A phenylalanine on one helix of the target, a DUF2294 family protein from a candidate division KSB1 bacterium, offers a broad, nonpolar ring among polar neighbors. An 87-residue minibinder is modelled against this surface. The structures and binding effects described here all come from computation, and none is an experimental result.

The target sequence, possibly a single domain of the protein, is: MLAFFFDPAEWSAEMSNSKTNLEQKISALVADFLEQQLGEHAGSVETFLSGNLATVYARDCFSPGEQALASNETDWRLFHQFKSQQFDSVKFLLKERLEEITGCEVCDIVSAIGPNGMRFEVFTLKKNIDN

The starting binder is: MSEEEEELETAIRILEVLARLFVVDFQENPDFSKKYRQNFRSLRPYFPDPSPEEYKRLLKEVLLEVVEKFGVDEELARKMKERISRV

Co-folded model of the target and the binder:
Amino acid sequence: MLAFFFDPAEWSAEMSNSKTNLEQKISALVADFLEQQLGEHAGSVETFLSGNLATVYARDCFSPGEQALASNETDWRLFHQFKSQQFDSVKFLLKERLEEITGCEVCDIVSAIGPNGMRFEVFTLKKNIDN
Amino acid sequence: MSEEEEELETAIRILEVLARLFVVDFQENPDFSKKYRQNFRSLRPYFPDPSPEEYKRLLKEVLLEVVEKFGVDEELARKMKERISRV
Repeated sequence: MLAFFFDPAEWSAEMSNSKTNLEQKISALVADFLEQQLGEHAGSVETFLSGNLATVYARDCFSPGEQALASNETDWRLFHQFKSQQFDSVKFLLKERLEEITGCEVCDIVSAIGPNGMRFEVFTLKKNIDN
Repeated sequence: MSEEEEELETAIRILEVLARLFVVDFQENPDFSKKYRQNFRSLRPYFPDPSPEEYKRLLKEVLLEVVEKFGVDEELARKMKERISRV
């Protein structure tokens, strides 16, 4: 093969920009989903793609009142149970939106909620291979 | 205690937690209502067969009780009660 006629660093940057653009789109989608479906305004949402694995990390999702629950173990447990069930009831909407934006099947969204207003959404992207 | 009684007791305790959150957060931002509307709507299925009107009545009663227990100043309490009346 002839040597590349384009700068390898430029090719690498273009690949990184495509990945970064998708990560930003997923982050924006999740931020909007949290606001529209749960009334939560996250301070930040970050997405990390590694192969077909996506990890979404949302921070500062909780109000001051919700943050105060962390100091009462019983109240926190009840709140965590409620928020988990609430999210599960609308999780299918998140899956559908993610599939629209990525063009891939989204498999098995695993969700976690932490006492410091953290949310994690972990899922895989899978192309349909049966064609 | 039967499983059904435990589920109802848990739902009532969650409702009380959510009501306390409303009072705390209303003090910081009187205009945030979407989250609490969605929270209270999401909690309704945990109560056995209440009509929508019966659930709203229960919700208002719990919210008003929590406002009274919180001991906020009278002006703020009036604002909270007015907002609660529109639930």

That ring is the target's Phe82, flanked by Leu78 and Phe79. The binder's first helix runs from this patch to the target's Ser63, Gly65 and Glu66. Its second helix also meets Phe82, and reaches the target's Gln36, Gln37, Gln85 and Gln86. Each mutant is compared with its parent, the best design so far, and substitutions always refer to the binder.

The first mutant is Arg13Leu + Lys35Arg + Tyr36His. In the starting binder, Arg13 rests on the target's Leu78, Lys35 touches Gly39 and forms a salt bridge with Glu66, and Tyr36 grazes Ser63. Predicted affinity is higher, and this mutant becomes the parent. Leu13 makes only light contact and His36 none that lasts. Arg35 keeps the salt bridge, lies against the target's Glu40 and Ser63, and hydrogen bonds to the Cys61 backbone. Its guanidinium group, which can engage several acceptors at once, plausibly explains the gain.

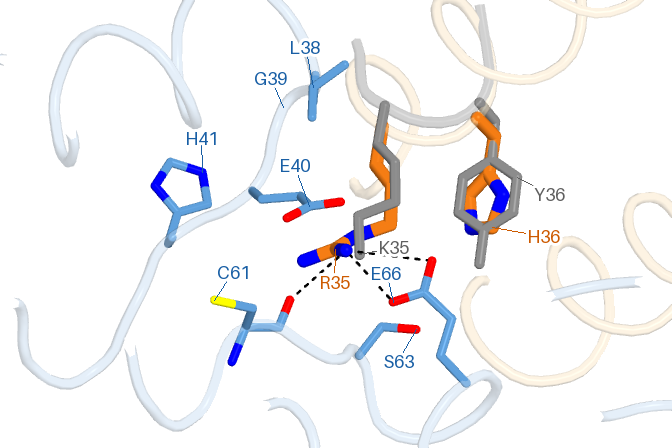
Lys35Arg and Tyr36His near the target's Cys61, Ser63 and Glu66, with old side chains gray, new ones orange and target residues blue. Throughout, dashed lines are the polar contacts of just the one model drawn; the discussion ignores those that don't recur across predictions.

Thr10Glu + Glu28Leu alters two first-helix residues: Thr10 brushes the target's Leu78 and Gln81, and Glu28 now touches Pro64. The pair is computed to be strongly unfavorable. The binder shifts, and neither new residue holds a contact. The loss of such modest contacts does not readily explain so large an effect.

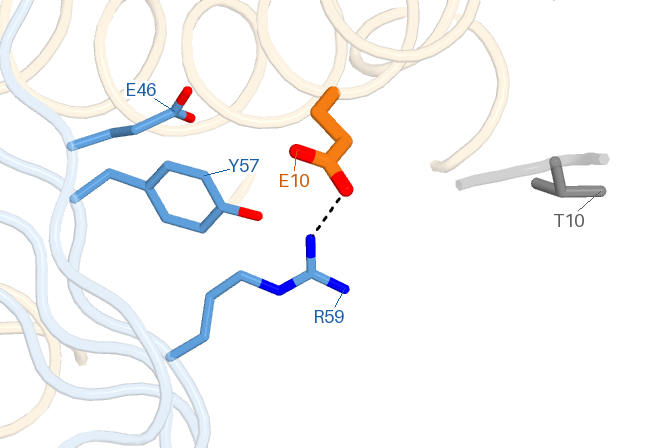
Thr10Glu, with the old binder laid onto the new pose, near the target's Glu46, Tyr57 and Arg59.

Leu13Asp + Val17Thr + Leu21Arg changes a hydrophobic stripe. Leu13 skims the target's Leu78, Val17 meets Leu69, Asp75 and Leu78, and Leu21 covers Gly65, Glu66, Leu69 and Phe79. This mutant is far less likely to bind, by the model, which finds no reliable placement for it. Burying polar and charged groups against nonpolar side chains probably costs too much lost hydration.

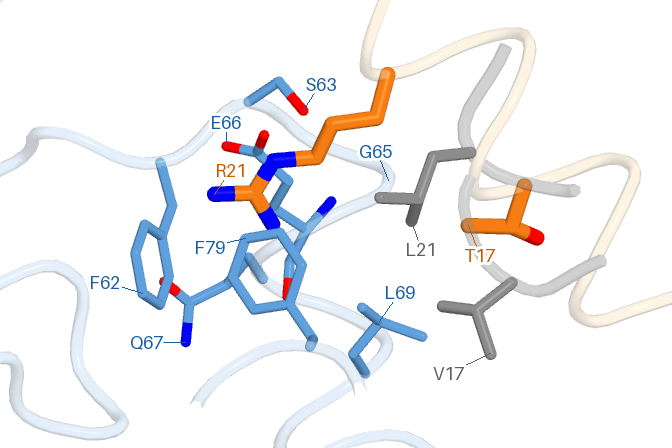
Leu21Arg and Val17Thr, laid onto the parent's pose, near the target's Gly65, Glu66, Leu69 and Phe79.

Leu21Tyr + Glu28Ala + Gln38Leu replaces the same leucine, the glutamate on the target's Pro64, and a glutamine against the target's Gln37 and Leu38. The combination is predicted to diminish binding sharply. Tyr21 retains only Gly65 and Leu69, Ala28 loses contact, and the new leucine touches only the target's Leu38. Binder Leu18 gains Phe79, but Tyr46 leaves Gln85. An aromatic ring may be too bulky at position 21.

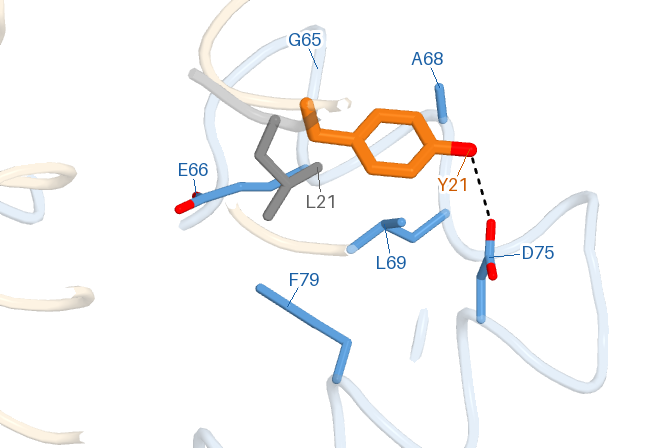
Leu21Tyr beside the target's Gly65, Glu66, Leu69 and Phe79.

In Phe32Trp + Arg35Lys + Leu43Pro, the residues replaced are a loop phenylalanine on the target's Ser63, the arginine bridging to Glu66, and a leucine on Phe82. These substitutions are expected to hurt badly, and the binding geometry becomes uncertain. Lysine served at position 35 in the starting binder, so suspicion falls more on the bulky tryptophan or the helix-breaking proline.

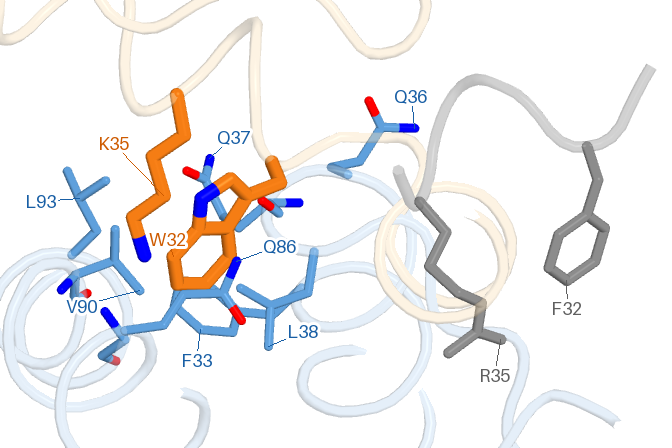
Arg35Lys and Phe32Trp, laid onto the parent's pose, with the target's Phe33, Gln36, Gln37 and Leu38.

Leu21Ala + Gln38Thr shortens the side chain spanning the target's Gly65, Glu66, Leu69 and Phe79, along with the one on Gln37 and Leu38. The change is predicted to boost binding, and both substitutions pass into the new parent. Ala21 touches just Gly65 and Glu66, and Thr38 just the target's Leu38. Elsewhere, binder Leu18 reaches Phe79, Arg35 reaches Phe62, and Asn39 adds a hydrogen bond to Glu66, while Glu28 leaves Pro64. Smaller side chains may let the helices settle more snugly, though neither substitution is tested alone.

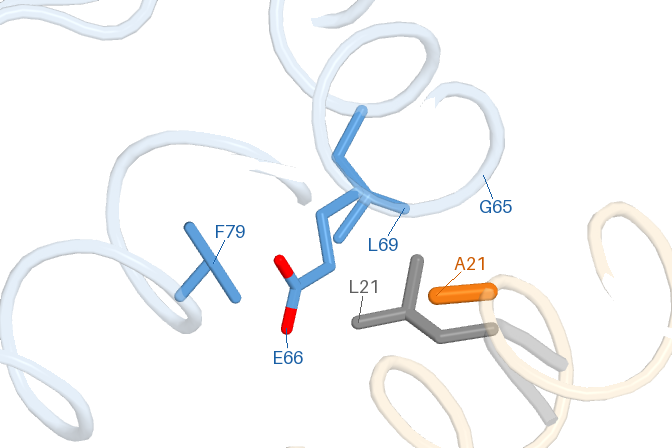
Leu21Ala facing the target's Gly65, Glu66, Leu69 and Phe79.

Asp25Gln + Arg35Gln involves two polar contacts. Asp25 hydrogen bonds to the target's Ser63 and the Gly65 backbone, while Arg35 binds the Cys61 backbone and Glu66. Predicted affinity is much lower, and no dependable complex emerges. Glutamine can form hydrogen bonds, but it probably matches neither the short, charged acceptor at position 25 nor the long cation at 35.

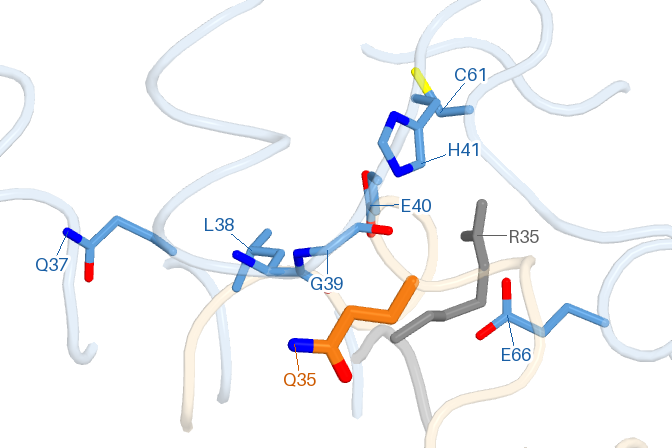
Arg35Gln, laid onto the parent's pose, near the target's Glu40, Cys61 and Glu66.

Arg20Tyr + Thr38Val + Ser42Ile comes next. Arg20 forms a salt bridge with the target's Asp75, Thr38 touches Leu38, and Ser42 lies on Phe82 while hydrogen bonding to Gln86. The mutant is less likely to bind, by the model. Tyr20 rests on Leu69 instead, Val38 keeps its contact, and Ile42 retains the packing without the hydrogen bond. Added nonpolar surface apparently fails to repay the lost polar interactions.

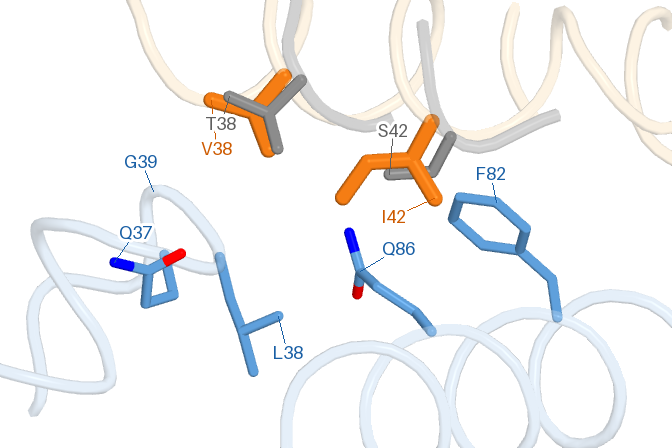
Ser42Ile and Thr38Val near the target's Leu38, Phe82 and Gln86.

Leu18Ala + Ala21Leu + Thr38Val moves bulk along the first helix. Leu18 lies on the target's Phe79 and Phe82, Ala21 on Gly65 and Glu66, and Thr38 on Leu38. The set is computed to be highly unfavorable, leaving the binder's position unresolved. Both Leu21 and Val38 have appeared in well-defined complexes, so the likeliest cause is the gap that Ala18 would leave over the aromatic rings.

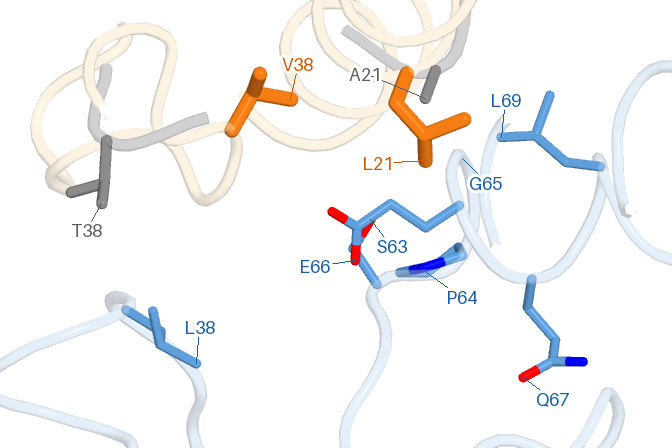
Ala21Leu and Thr38Val, laid onto the parent's pose, near the target's Leu38, Gly65 and Glu66.

Asn39Asp + Tyr46Trp modifies the second helix. Asn39 touches the target's Phe82 and hydrogen bonds to Glu66, Lys83 and Gln86, while Tyr46 packs against and hydrogen bonds to Gln85. Predicted affinity falls steeply. The binder moves, neither new residue keeps a steady contact, and binder Lys34 loses its bond to the Gln36 backbone. Aspartate lacks asparagine's side-chain donor and may be repelled by Glu66, while tryptophan lacks tyrosine's hydroxyl.

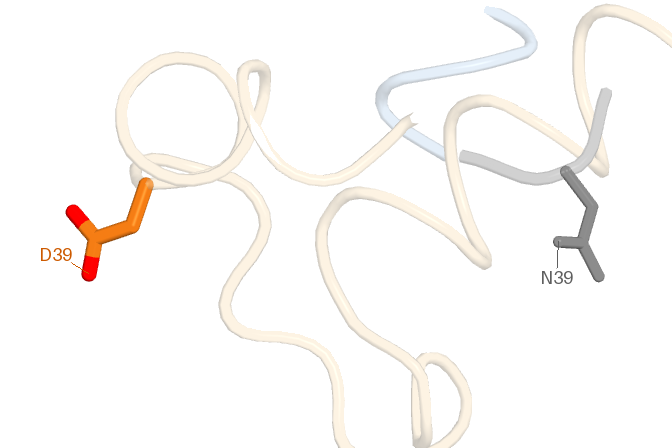
Asn39Asp, with the old binder laid onto the new pose and no target residue close enough to draw.

Thr10Tyr + Ala21Met + Ser42Asn enlarges residues lying lightly on the target's Leu78 and Gln81, against Gly65 and Glu66, and against Phe82 and Gln86, respectively. The enlargement is expected to hurt. Yet contacts are gained: Tyr10 hydrogen bonds to Gln85, Met21 reaches Leu69, and Asn42 bonds to the Gln37 backbone. The price may be the loss of position 42's contact with Phe82 and bond to Gln86, and of binder Lys34's bond to Gln36.

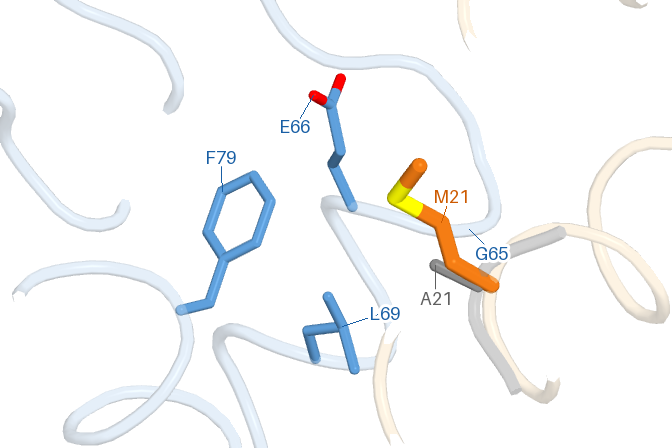
Ala21Met beside the target's Gly65, Glu66, Leu69 and Phe79.

Val17Met + Ala21Asn changes the valine on the target's Leu69, Asp75 and Leu78 and the alanine on Gly65 and Glu66. Predicted affinity is essentially unchanged, so the parent stays. Met17 trades Asp75 for Phe79, and Asn21 keeps alanine's partners. Binder Leu18 loses Phe79 and Tyr46 loses Gln85. Flexible methionine seems to take over part of the aromatic packing, and compact asparagine appears to be tolerated.

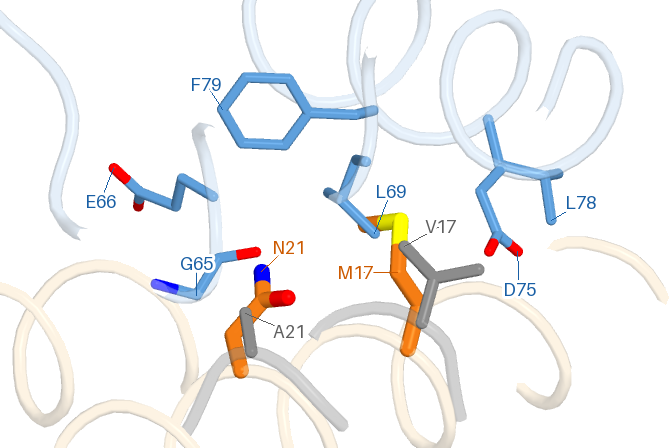
Val17Met and Ala21Asn near the target's Gly65, Leu69, Leu78 and Phe79.

Asp25Gln + Asn39Met + Leu43Met replaces the aspartate bonded to the target's Ser63 and Gly65, the asparagine bonded to Glu66, Lys83 and Gln86, and the leucine on Phe82. The model rates this mutant much less likely to bind and cannot place it with confidence. Methionine cannot reproduce the amide's hydrogen bonds, so two polar anchors are probably disturbed together.

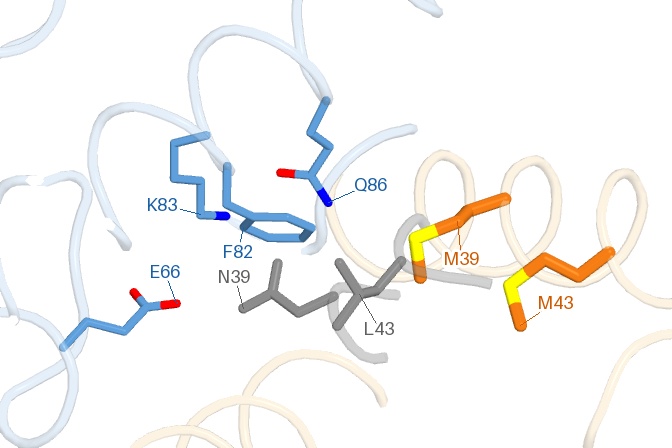
Asn39Met and Leu43Met, laid onto the parent's pose, near the target's Glu66, Phe82, Lys83 and Gln86.

Leu13Ile + Asp25Thr puts beta-branched residues in place of the leucine on the target's Leu78 and the aspartate at Ser63 and Gly65. The pair is predicted to diminish binding greatly, with no trustworthy arrangement found. Since isoleucine is a mild change at a peripheral position, the missing carboxylate is the stronger suspect.

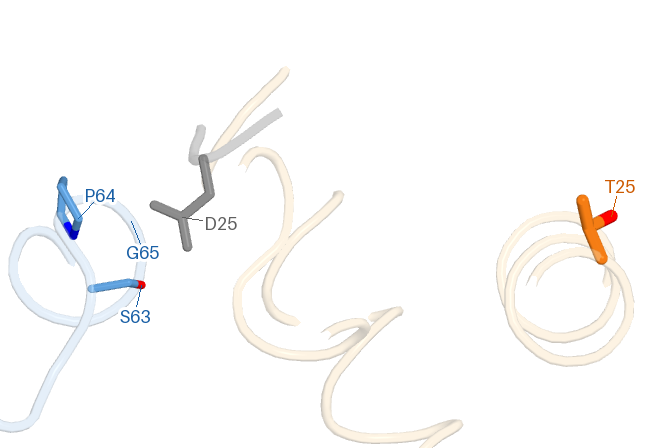
Asp25Thr, laid onto the parent's pose, near the target's Ser63, Pro64 and Gly65.

Asp25Glu + Arg35Pro + Asn39Glu changes the residues that hydrogen bond to the target's Ser63 and Gly65, to Cys61, and to Glu66, Lys83 and Gln86. It is computed to be very unfavorable, and the complex is ill defined. Proline removes the salt bridge and may distort the helix, while Glu39 would bring a negative charge close to the target's Glu66.

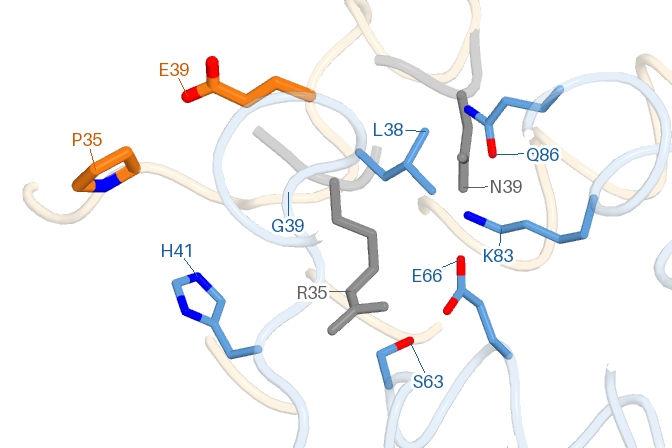
Arg35Pro and Asn39Glu, laid onto the parent's pose, near the target's Ser63, Glu66, Lys83 and Gln86.

Leu18Phe + Asp25Glu + Tyr46Leu alters the contacts with the target's Phe79 and Phe82, Ser63 and Gly65, and Gln85. Predicted affinity is far lower, again without a credible placement. Phe18 may crowd the rings, and Leu46 cannot hydrogen bond to Gln85. Glu25 preserves the charge but adds a methylene, hinting that reach matters too.

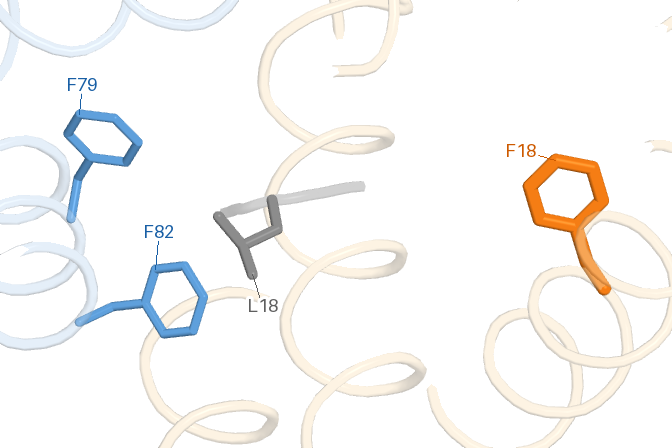
Leu18Phe, laid onto the parent's pose, beside the target's Phe79 and Phe82.

Ala21Ile + Tyr46Glu replaces the alanine on the target's Gly65 and Glu66 and the tyrosine on Gln85. This is expected to hurt considerably. Ile21 adds Leu69 and Phe79, but binder Leu18 loses Phe79 and Asn39 its bond to Glu66, reversing gains that arrived with Ala21. Glu46 finds no lasting partner. The branched side chain may prop the interface open.

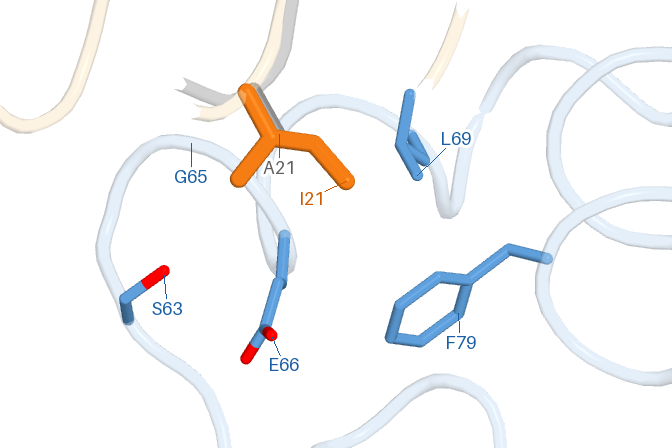
Ala21Ile against the target's Gly65, Glu66, Leu69 and Phe79.

Arg20Gly + Arg35Leu + Tyr46Gly replaces the arginines paired with the target's Asp75 and Glu66 and the tyrosine on Gln85. The substitutions are predicted to diminish binding severely. Neither glycine holds a contact, Leu35 merely touches Gly39 and Glu66, and binder Lys34 loses its bond to Gln36. The vanished salt bridges probably contribute, and glycine may also loosen both helices.

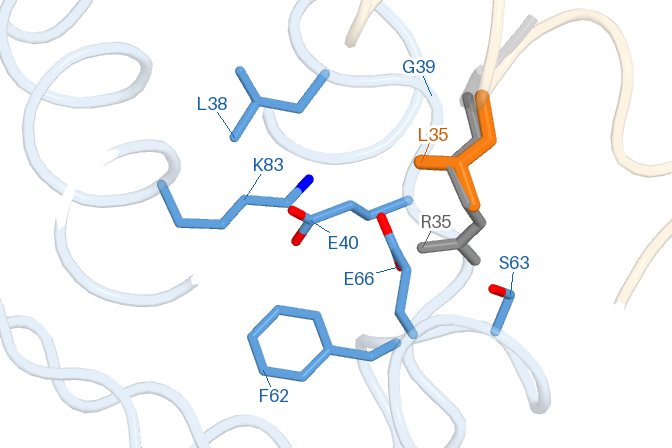
Arg35Leu near the target's Gly39, Glu40, Ser63 and Glu66.

The best design is therefore the parent carrying Arg13Leu + Leu21Ala + Lys35Arg + Tyr36His + Gln38Thr. Its interface is modelled with confidence, and its predicted affinity is much higher than that of the starting binder.

Its sequence is: MSEEEEELETAILILEVLARAFVVDFQENPDFSKRHRTNFRSLRPYFPDPSPEEYKRLLKEVLLEVVEKFGVDEELARKMKERISRV

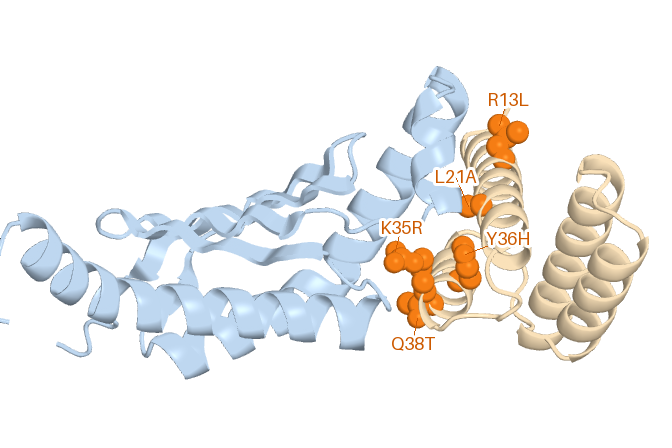
The final complex, with the target pale blue, the binder pale orange and side chains that differ from the start as orange spheres.

For this target, the predictions favor a closely fitted hydrophobic center held by specific polar contacts, although every substitution was tested in combination. Aliphatic binder residues at 13, 14, 17, 18 and 43 cover the target's Leu69, Leu78, Phe79 and Phe82. Position 21, facing Gly65 and Glu66, does best when compact: alanine is preferred, and asparagine appears tolerable.

Around that center, the model favors aspartate at binder position 25 for the target's Ser63 and Gly65, arginine at 35 for Cys61 and Glu66, and asparagine at 39 for Glu66, Lys83 and Gln86. Arg20, Ser42 and Tyr46 provide further support at the target's Asp75, Gln86 and Gln85. The predictions argue against replacing Asp25, adding bulk at 21, placing charge on the hydrophobic stripe or acids near Glu66, and putting proline or glycine in the contacting helices.